# Designing a minibinder against a DUF4911 protein

The target is a DUF4911 domain-containing protein from Chitinophagaceae, possibly a single domain of it. The site spans a helix, neighboring strands and loops, with hydrophobic side chains alongside polar and charged ones.

Target sequence: MQSANKPATTSSHTIPMDVLLDIIRILFNNSLHWQVEGINEQEGTLLVQITHHQGNPKHQKALQNIIGILGDYNYYVKGTPQNEAIDY

Starting design, a helical minibinder of 70 residues: SNKTAELIEIFEKYPDSEMEPMKEVVEFYIKMYGEGSEEIEEIFEEIKKTKDASELKKLLKRLKDAIENN

Predicted complex (target, then binder):
């Protein structure tokens, strides 16, 4: 029997607390499996491993949404002139 | 905080297979939002020990009530 359980693909993501609830909703609504790899209390981030199946278009779209949220957040917080405009 | 209660409401609907990441995220929220009272910490210690999804959901409801009434 061809394995119906194609090898799951995992990827690790650093998720800031500010967007964590939104990302958990995406994980839940799209039945993505995930686990916590680490907590960084000083940075307020969670290191999360997300497991998806490449043959599942819901998983692919959900993962792309998550990546987009993280990219937008990182640009907003760390790359914006206001966050980096603290010149000493 | 309302964010922690919102999180718990999501987890009340979650499949049993995601128990362990639920616990870790709840702990993270409690620490980061400064929600730890003695009661909340006691409930969360029981959550960490729980091996049964039915018990976890009961404890999460207790935790939500404690957070909302704090």
């Amino acid at each position: 029997m061809q394995s119906a359980n194609k090898p799951a693909t995992t990827s690790s993501h650093t998720i800031p607390m500010d967007v964590l609830l939104d990302i958990i909703r995406i994980l839940f609504n799209n039945s993505l499996h995930w686990q916590v790899e680490g907590i960084n209390e000083q940075e307020g981030t969670l290191l999360v491993q997300i497991t998806h199946h490449q043959g599942n278009p819901k998983h692919q779209k959900a993962l792309q949404n998550i990546i987009g949220i993280l990219g937008d957040y990182n640009y907003y917080v760390k790359g914006t002139p206001q966050n980096e405009a603290i010149d000493y | 905080s309302n964010k922690t209660a919102e999180l718990i409401e999501i987890f009340e609907k979650y499949p049993d297979s995601e128990m362990e990441p639920m616990k870790e995220v709840v702990e993270f929220y409690i620490k980061m939002y400064g929600e730890g009272s003695e009661e909340i910490e006691e409930i969360f210690e029981e959550i960490k020990k729980t091996k049964d999804a039915s018990e976890l959901k009961k404890l999460l409801k207790r935790l939500k009530d404690a957070i909302e009434n704090n």

Every structure and outcome here is computed, and nothing comes from measurement. Each round applies mutations to the working design, the best binder so far, and is judged against it.

## Round 1: E18D, V25I, Y29H

With E18D, V25I and Y29H, predicted affinity falls sharply. The shorter aspartate loses the hydrogen bond to target H33, and the isoleucine shifts from target I24 toward V36 and L46. The histidine keeps target M17 but gives up L20 and a hydrogen bond to the L21 backbone. Any of these could contribute, and none is kept.

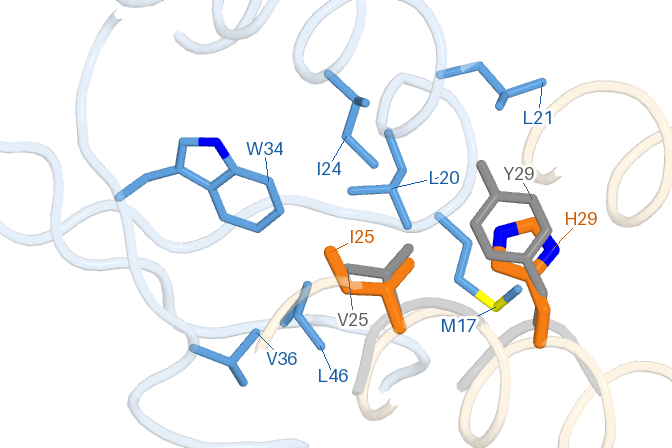
V25I and Y29H near target M17, L20, I24 and W34, with old side chains gray, new ones orange and target residues blue. The close-ups each come from a single predicted structure, whose polar contacts are dashed; the text goes by what most predictions agree on, which may be fewer bonds.

## Round 2: Y33W

Y33W makes the design less likely to bind, by the model. The tyrosine rests against target M17, whereas tryptophan only grazes it, suggesting that the larger ring fits poorly in these surroundings.

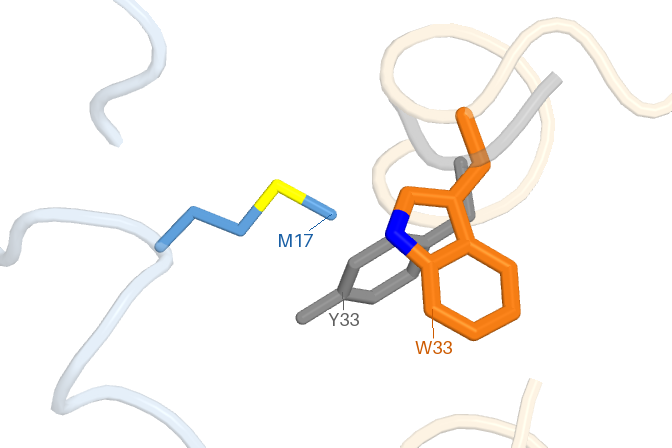
Y33W beside target M17.

## Round 3: Y14F, F28Q, Y29Q

Combining Y14F, F28Q and Y29Q sends computed binding far down. The model cannot place this variant reliably, so its contacts are unknown. The mutations remove a hydroxyl from a residue that hydrogen-bonds to target W34, plus two rings that cover target M17 and L20, plausibly too much to lose together.

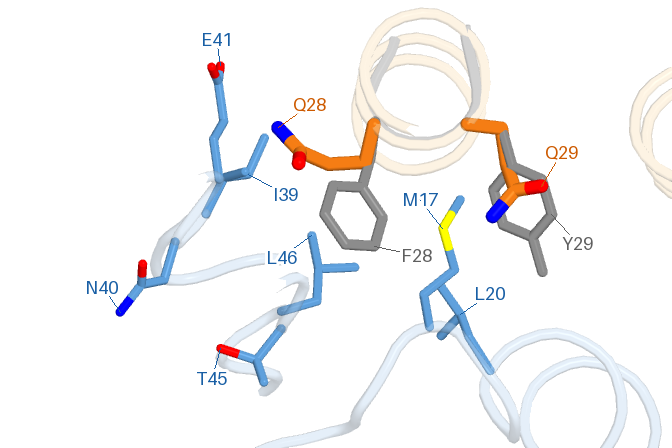
F28Q and Y29Q, overlaid on the earlier design's pose, near target M17, L20, I39 and L46.

## Round 4: E24I, M32T, Y33W

The predicted effect of E24I, M32T and Y33W is neutral, so the starting design stays. The isoleucine adds target I39 to its contact with V36, the threonine loses target E41, and the tryptophan now lies against target M17. The accompanying mutations may offset the cost that Y33W has alone.

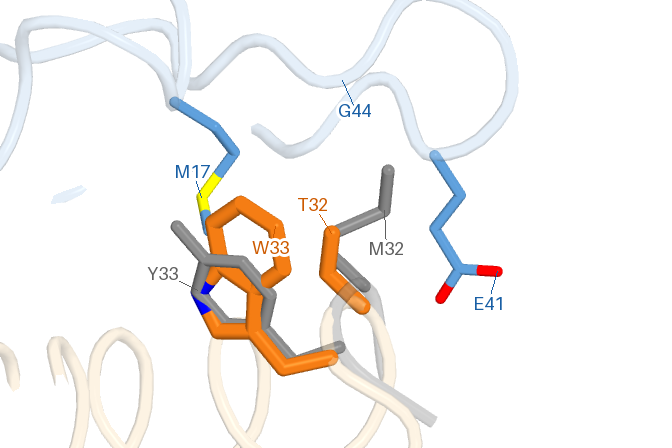
M32T and Y33W with target M17, E41 and G44.

## Round 5: I10Y

I10Y leaves predicted affinity about level and is not adopted. From the binder's first helix, tyrosine meets the same target residues as isoleucine: L21, R25 and F28. There appears to be room for a ring, but little benefit.

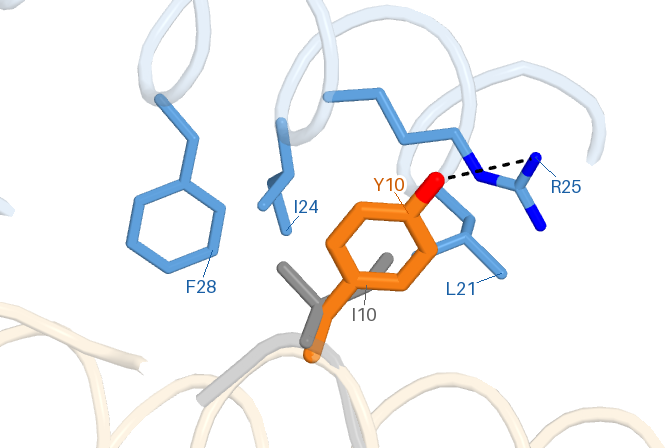
I10Y facing target L21, I24, R25 and F28.

## Round 6: E18Q

Computed binding goes up with E18Q, which enters the working design. This residue of the second helix keeps its hydrogen bond to target H33, now also packs against it, and adds a hydrogen bond to the backbone of target W34. Unlike glutamate, glutamine can donate hydrogen bonds as well as accept them, which probably suits the exposed strand backbone.

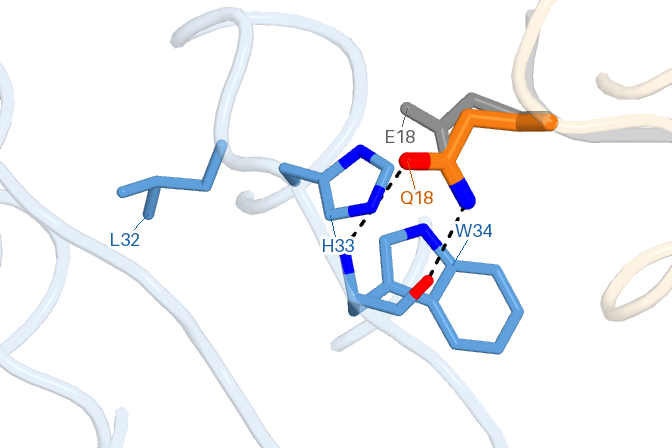
E18Q alongside target L32, H33 and W34.

## Round 7: Q18E, V25L, S37N

The variant carrying Q18E, V25L and S37N is expected to be a weaker binder. Glutamate loses the hydrogen bonds to target H33 and W34, leucine trades target I24 for L46, and binder F11 leaves target I24 and W34. Binder position 37, in a loop, has no lasting contact either way. Undoing E18Q likely explains part of the decline.

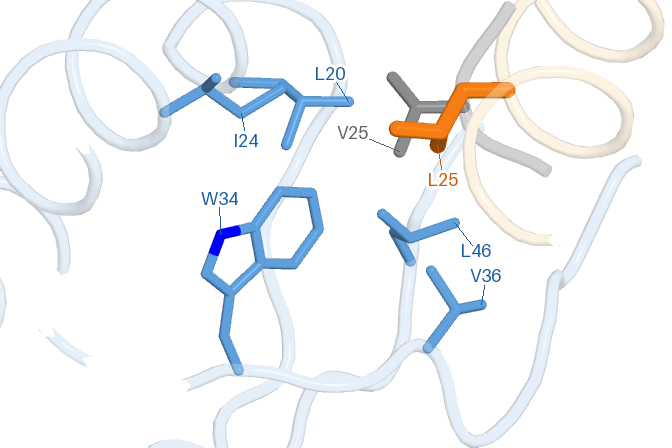
V25L among target I24, W34, V36 and L46.

## Round 8: F11L

F11L has a negative predicted effect. Phenylalanine reaches from the first helix to target I24 and W34, while leucine makes no stable contact with the target. Binder Y29 also loses its hydrogen bond to the target L21 backbone. The ring's reach seems necessary to fill this hydrophobic space.

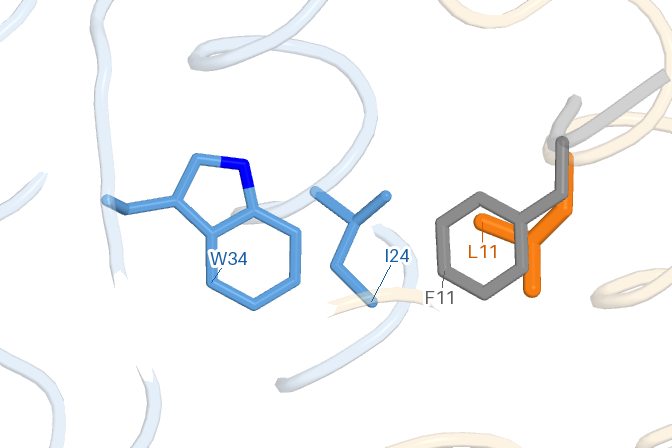
F11L opposite target I24 and W34.

## Round 9: Y14S, E24K, F28A

Predicted affinity falls under Y14S, E24K and F28A. The loop serine still touches target F28 but lacks the tyrosine's hydrogen bonds, and lysine keeps the contact with target V36. Alanine retains target M17, I39 and L46 while losing L20, G44 and T45. The cost cannot be assigned to one mutation.

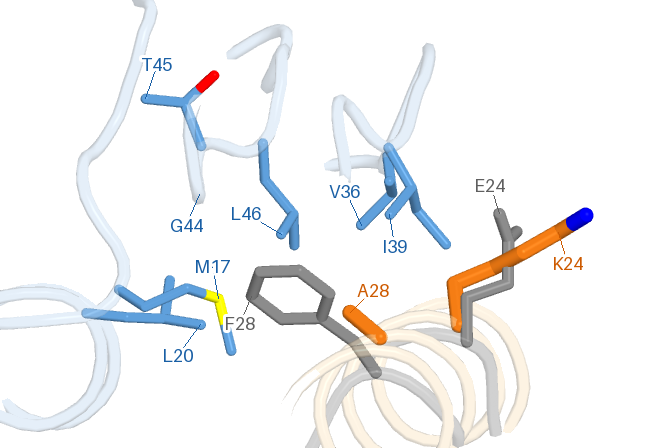
F28A and E24K near target M17, V36, I39 and L46.

## Round 10: M22S

By the model, M22S makes the design more likely to bind, and it is carried forward. The methionine, in the second helix, has no persistent target contact, and serine only brushes target F28 and W34. Direct contacts explain little. A smaller residue may let its neighbors settle differently, since binder F11 and Q18 both gain target F28, although other contacts are lost.

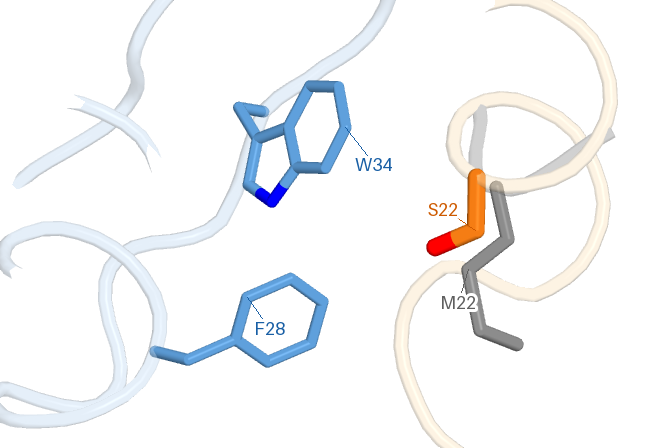
M22S near target F28 and W34.

## Round 11: K3P

With K3P, computed binding goes down. Both residues merely skim target L21, so the contacts do not account for the result. Proline may alter the start of the binder's first helix.

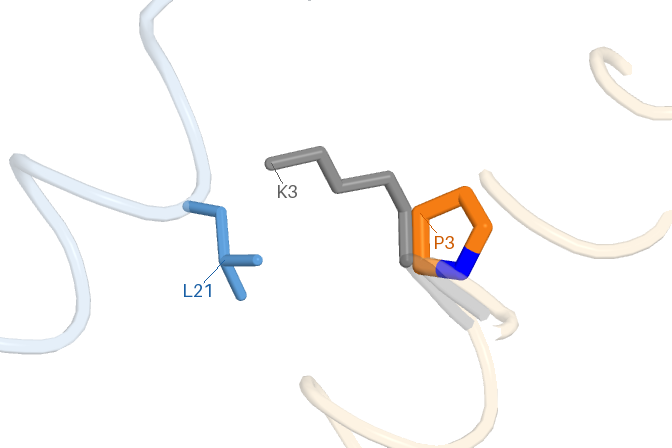
K3P next to target L21.

## Round 12: Y14S, V26A, M32Y

Together, Y14S, V26A and M32Y raise predicted affinity, and all three join the working design. The new tyrosine, late in the second helix, keeps target M17 and exchanges E41 for G44. The serine has only a glancing contact with target F28, and binder position 26 stays off the interface. A flat ring may fit well over glycine, which has no side chain, but this round does not isolate it.

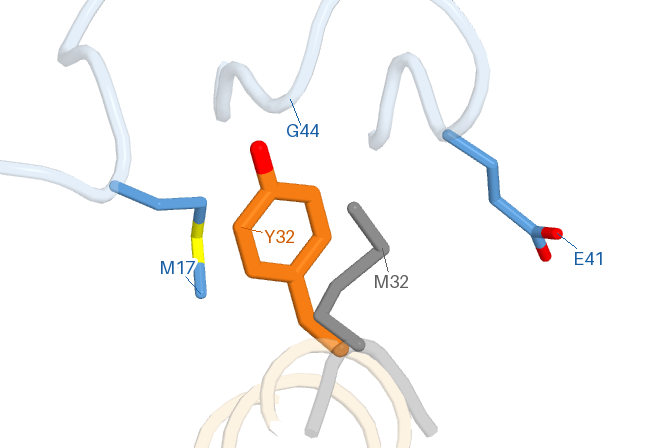
M32Y with target M17, E41 and G44.

## Round 13: F28A, F44I, D65E

Computed binding is about unchanged by F28A, F44I and D65E, which are not kept. Alanine holds target I39 but loses M17, E41 and L46, and the other two mutations lie away from the interface. Binder Y33 gains a hydrogen bond to target D18, which may compensate. A residue with broad contacts is not necessarily indispensable.

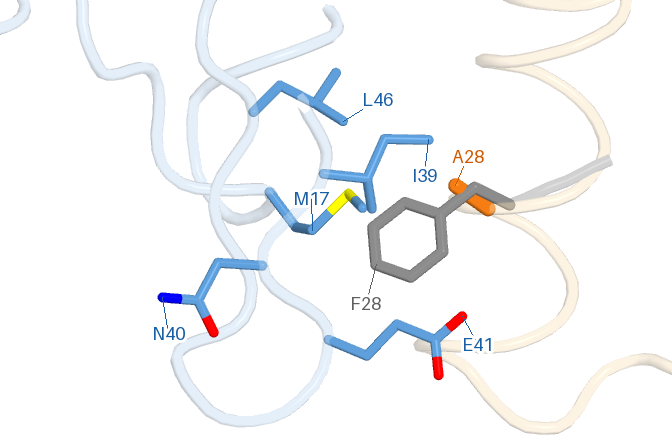
F28A facing target M17, I39, E41 and L46.

## Round 14: V25A

V25A is expected to give neither a stronger nor a weaker binder, and valine stays. Alanine still meets target W34 but no longer reaches L46. That contact seems dispensable, or is balanced by new ones from binder F28 and Y33.

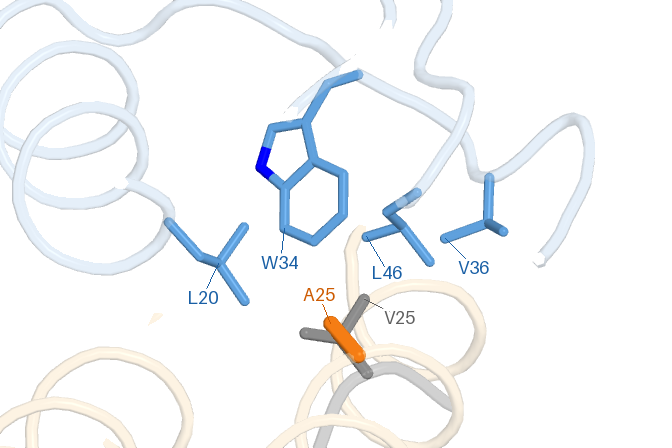
V25A near target W34, V36 and L46.

## Round 15: I10E

The predicted effect of I10E is strongly negative. Glutamate forms a salt bridge with target R25 but abandons I24 and F28. Since tyrosine is tolerated here in round 5, the position appears to need nonpolar bulk against the target helix, which a charge pair does not replace.

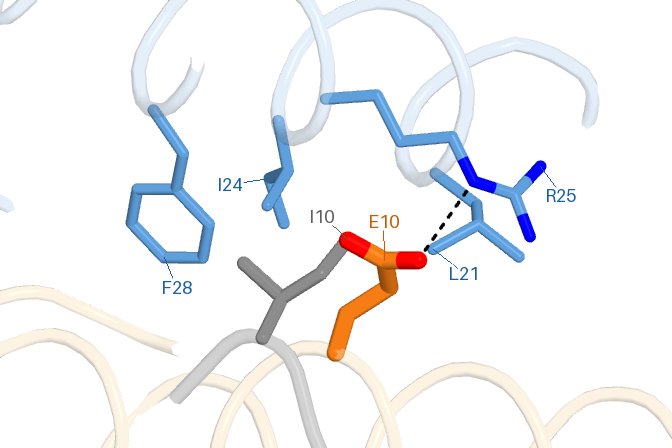
I10E opposite target I24, R25 and F28.

## Round 16: S22L

S22L is expected to make a much weaker binder. Leucine contacts target W34 more fully than serine does, but binder L7 and F11 lose target I24, and binder I10 loses target F28. Bulk here probably pushes the first helix out of place, consistent with the earlier gain from removing methionine.

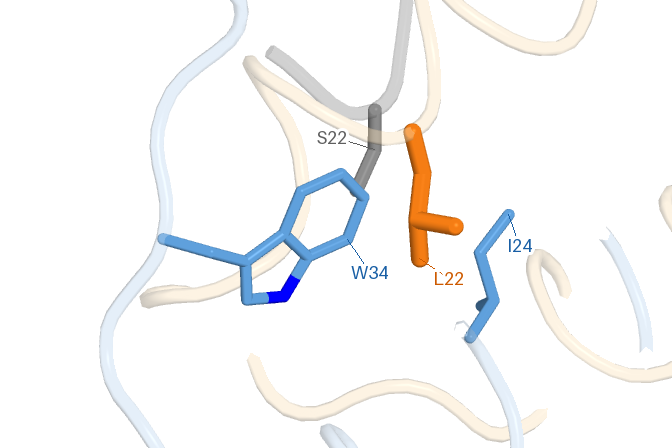
S22L beside target I24 and W34.

## Round 17: Y32N

Predicted affinity falls with Y32N, so tyrosine remains. Asparagine keeps target M17 but loses G44, and binder Y33 loses its hydrogen bond to the target M17 backbone. A short polar side chain seems to cover this patch less well than the ring.

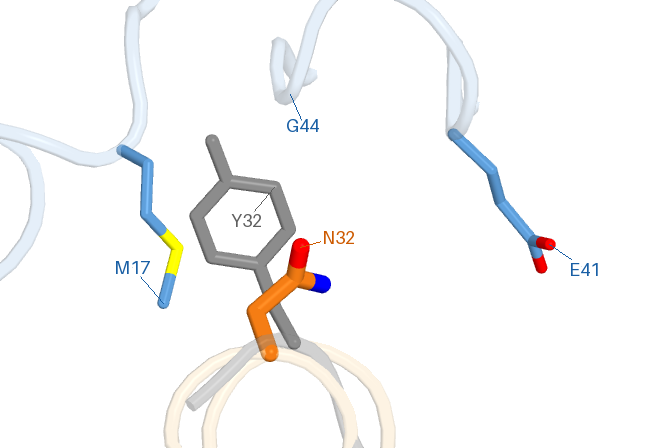
Y32N near target M17, E41 and G44.

## The resulting design: Y14S, E18Q, M22S, V26A, M32Y

The best design is the one from round 12, which includes the mutations of rounds 6 and 10. It is expected to be a much stronger binder than the start, and its interface is modelled with confidence.

Final sequence: SNKTAELIEIFEKSPDSQMEPSKEVAEFYIKYYGEGSEEIEEIFEEIKKTKDASELKKLLKRLKDAIENN

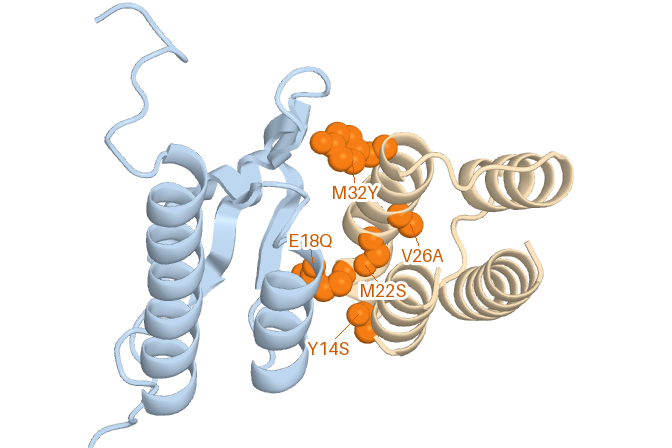
The whole final complex, with the target pale blue, the binder pale orange and side chains that differ from the start as orange spheres.

## What the target wants from a binder

The predictions favor hydrophobic cover over target I24, F28 and W34. This comes from isoleucine at binder position 10, where tyrosine is also tolerated, and phenylalanine at 11. They also favor glutamine at 18 for hydrogen bonds to target H33 and W34, and a small residue such as serine at 22.

Around target M17, the favored design places tyrosines at binder positions 29, 32 and 33, although 29 is never varied alone. Binder F28 adds broad contact, yet alanine is tolerated there in one combination. Position 25 accepts valine or alanine, while larger residues appear only in variants with lower predicted affinity. Salt bridges from binder E6 to target R25 and binder K31 to target E41 flank the interface, but their value is untested.

The model disfavors glutamate at binder position 10, leucine at 11, an acid at 18, bulk at 22, asparagine at 32, proline at 3 and, on its own, tryptophan at 33. A new contact is a poor trade in these predictions when it costs the first helix its hydrophobic packing.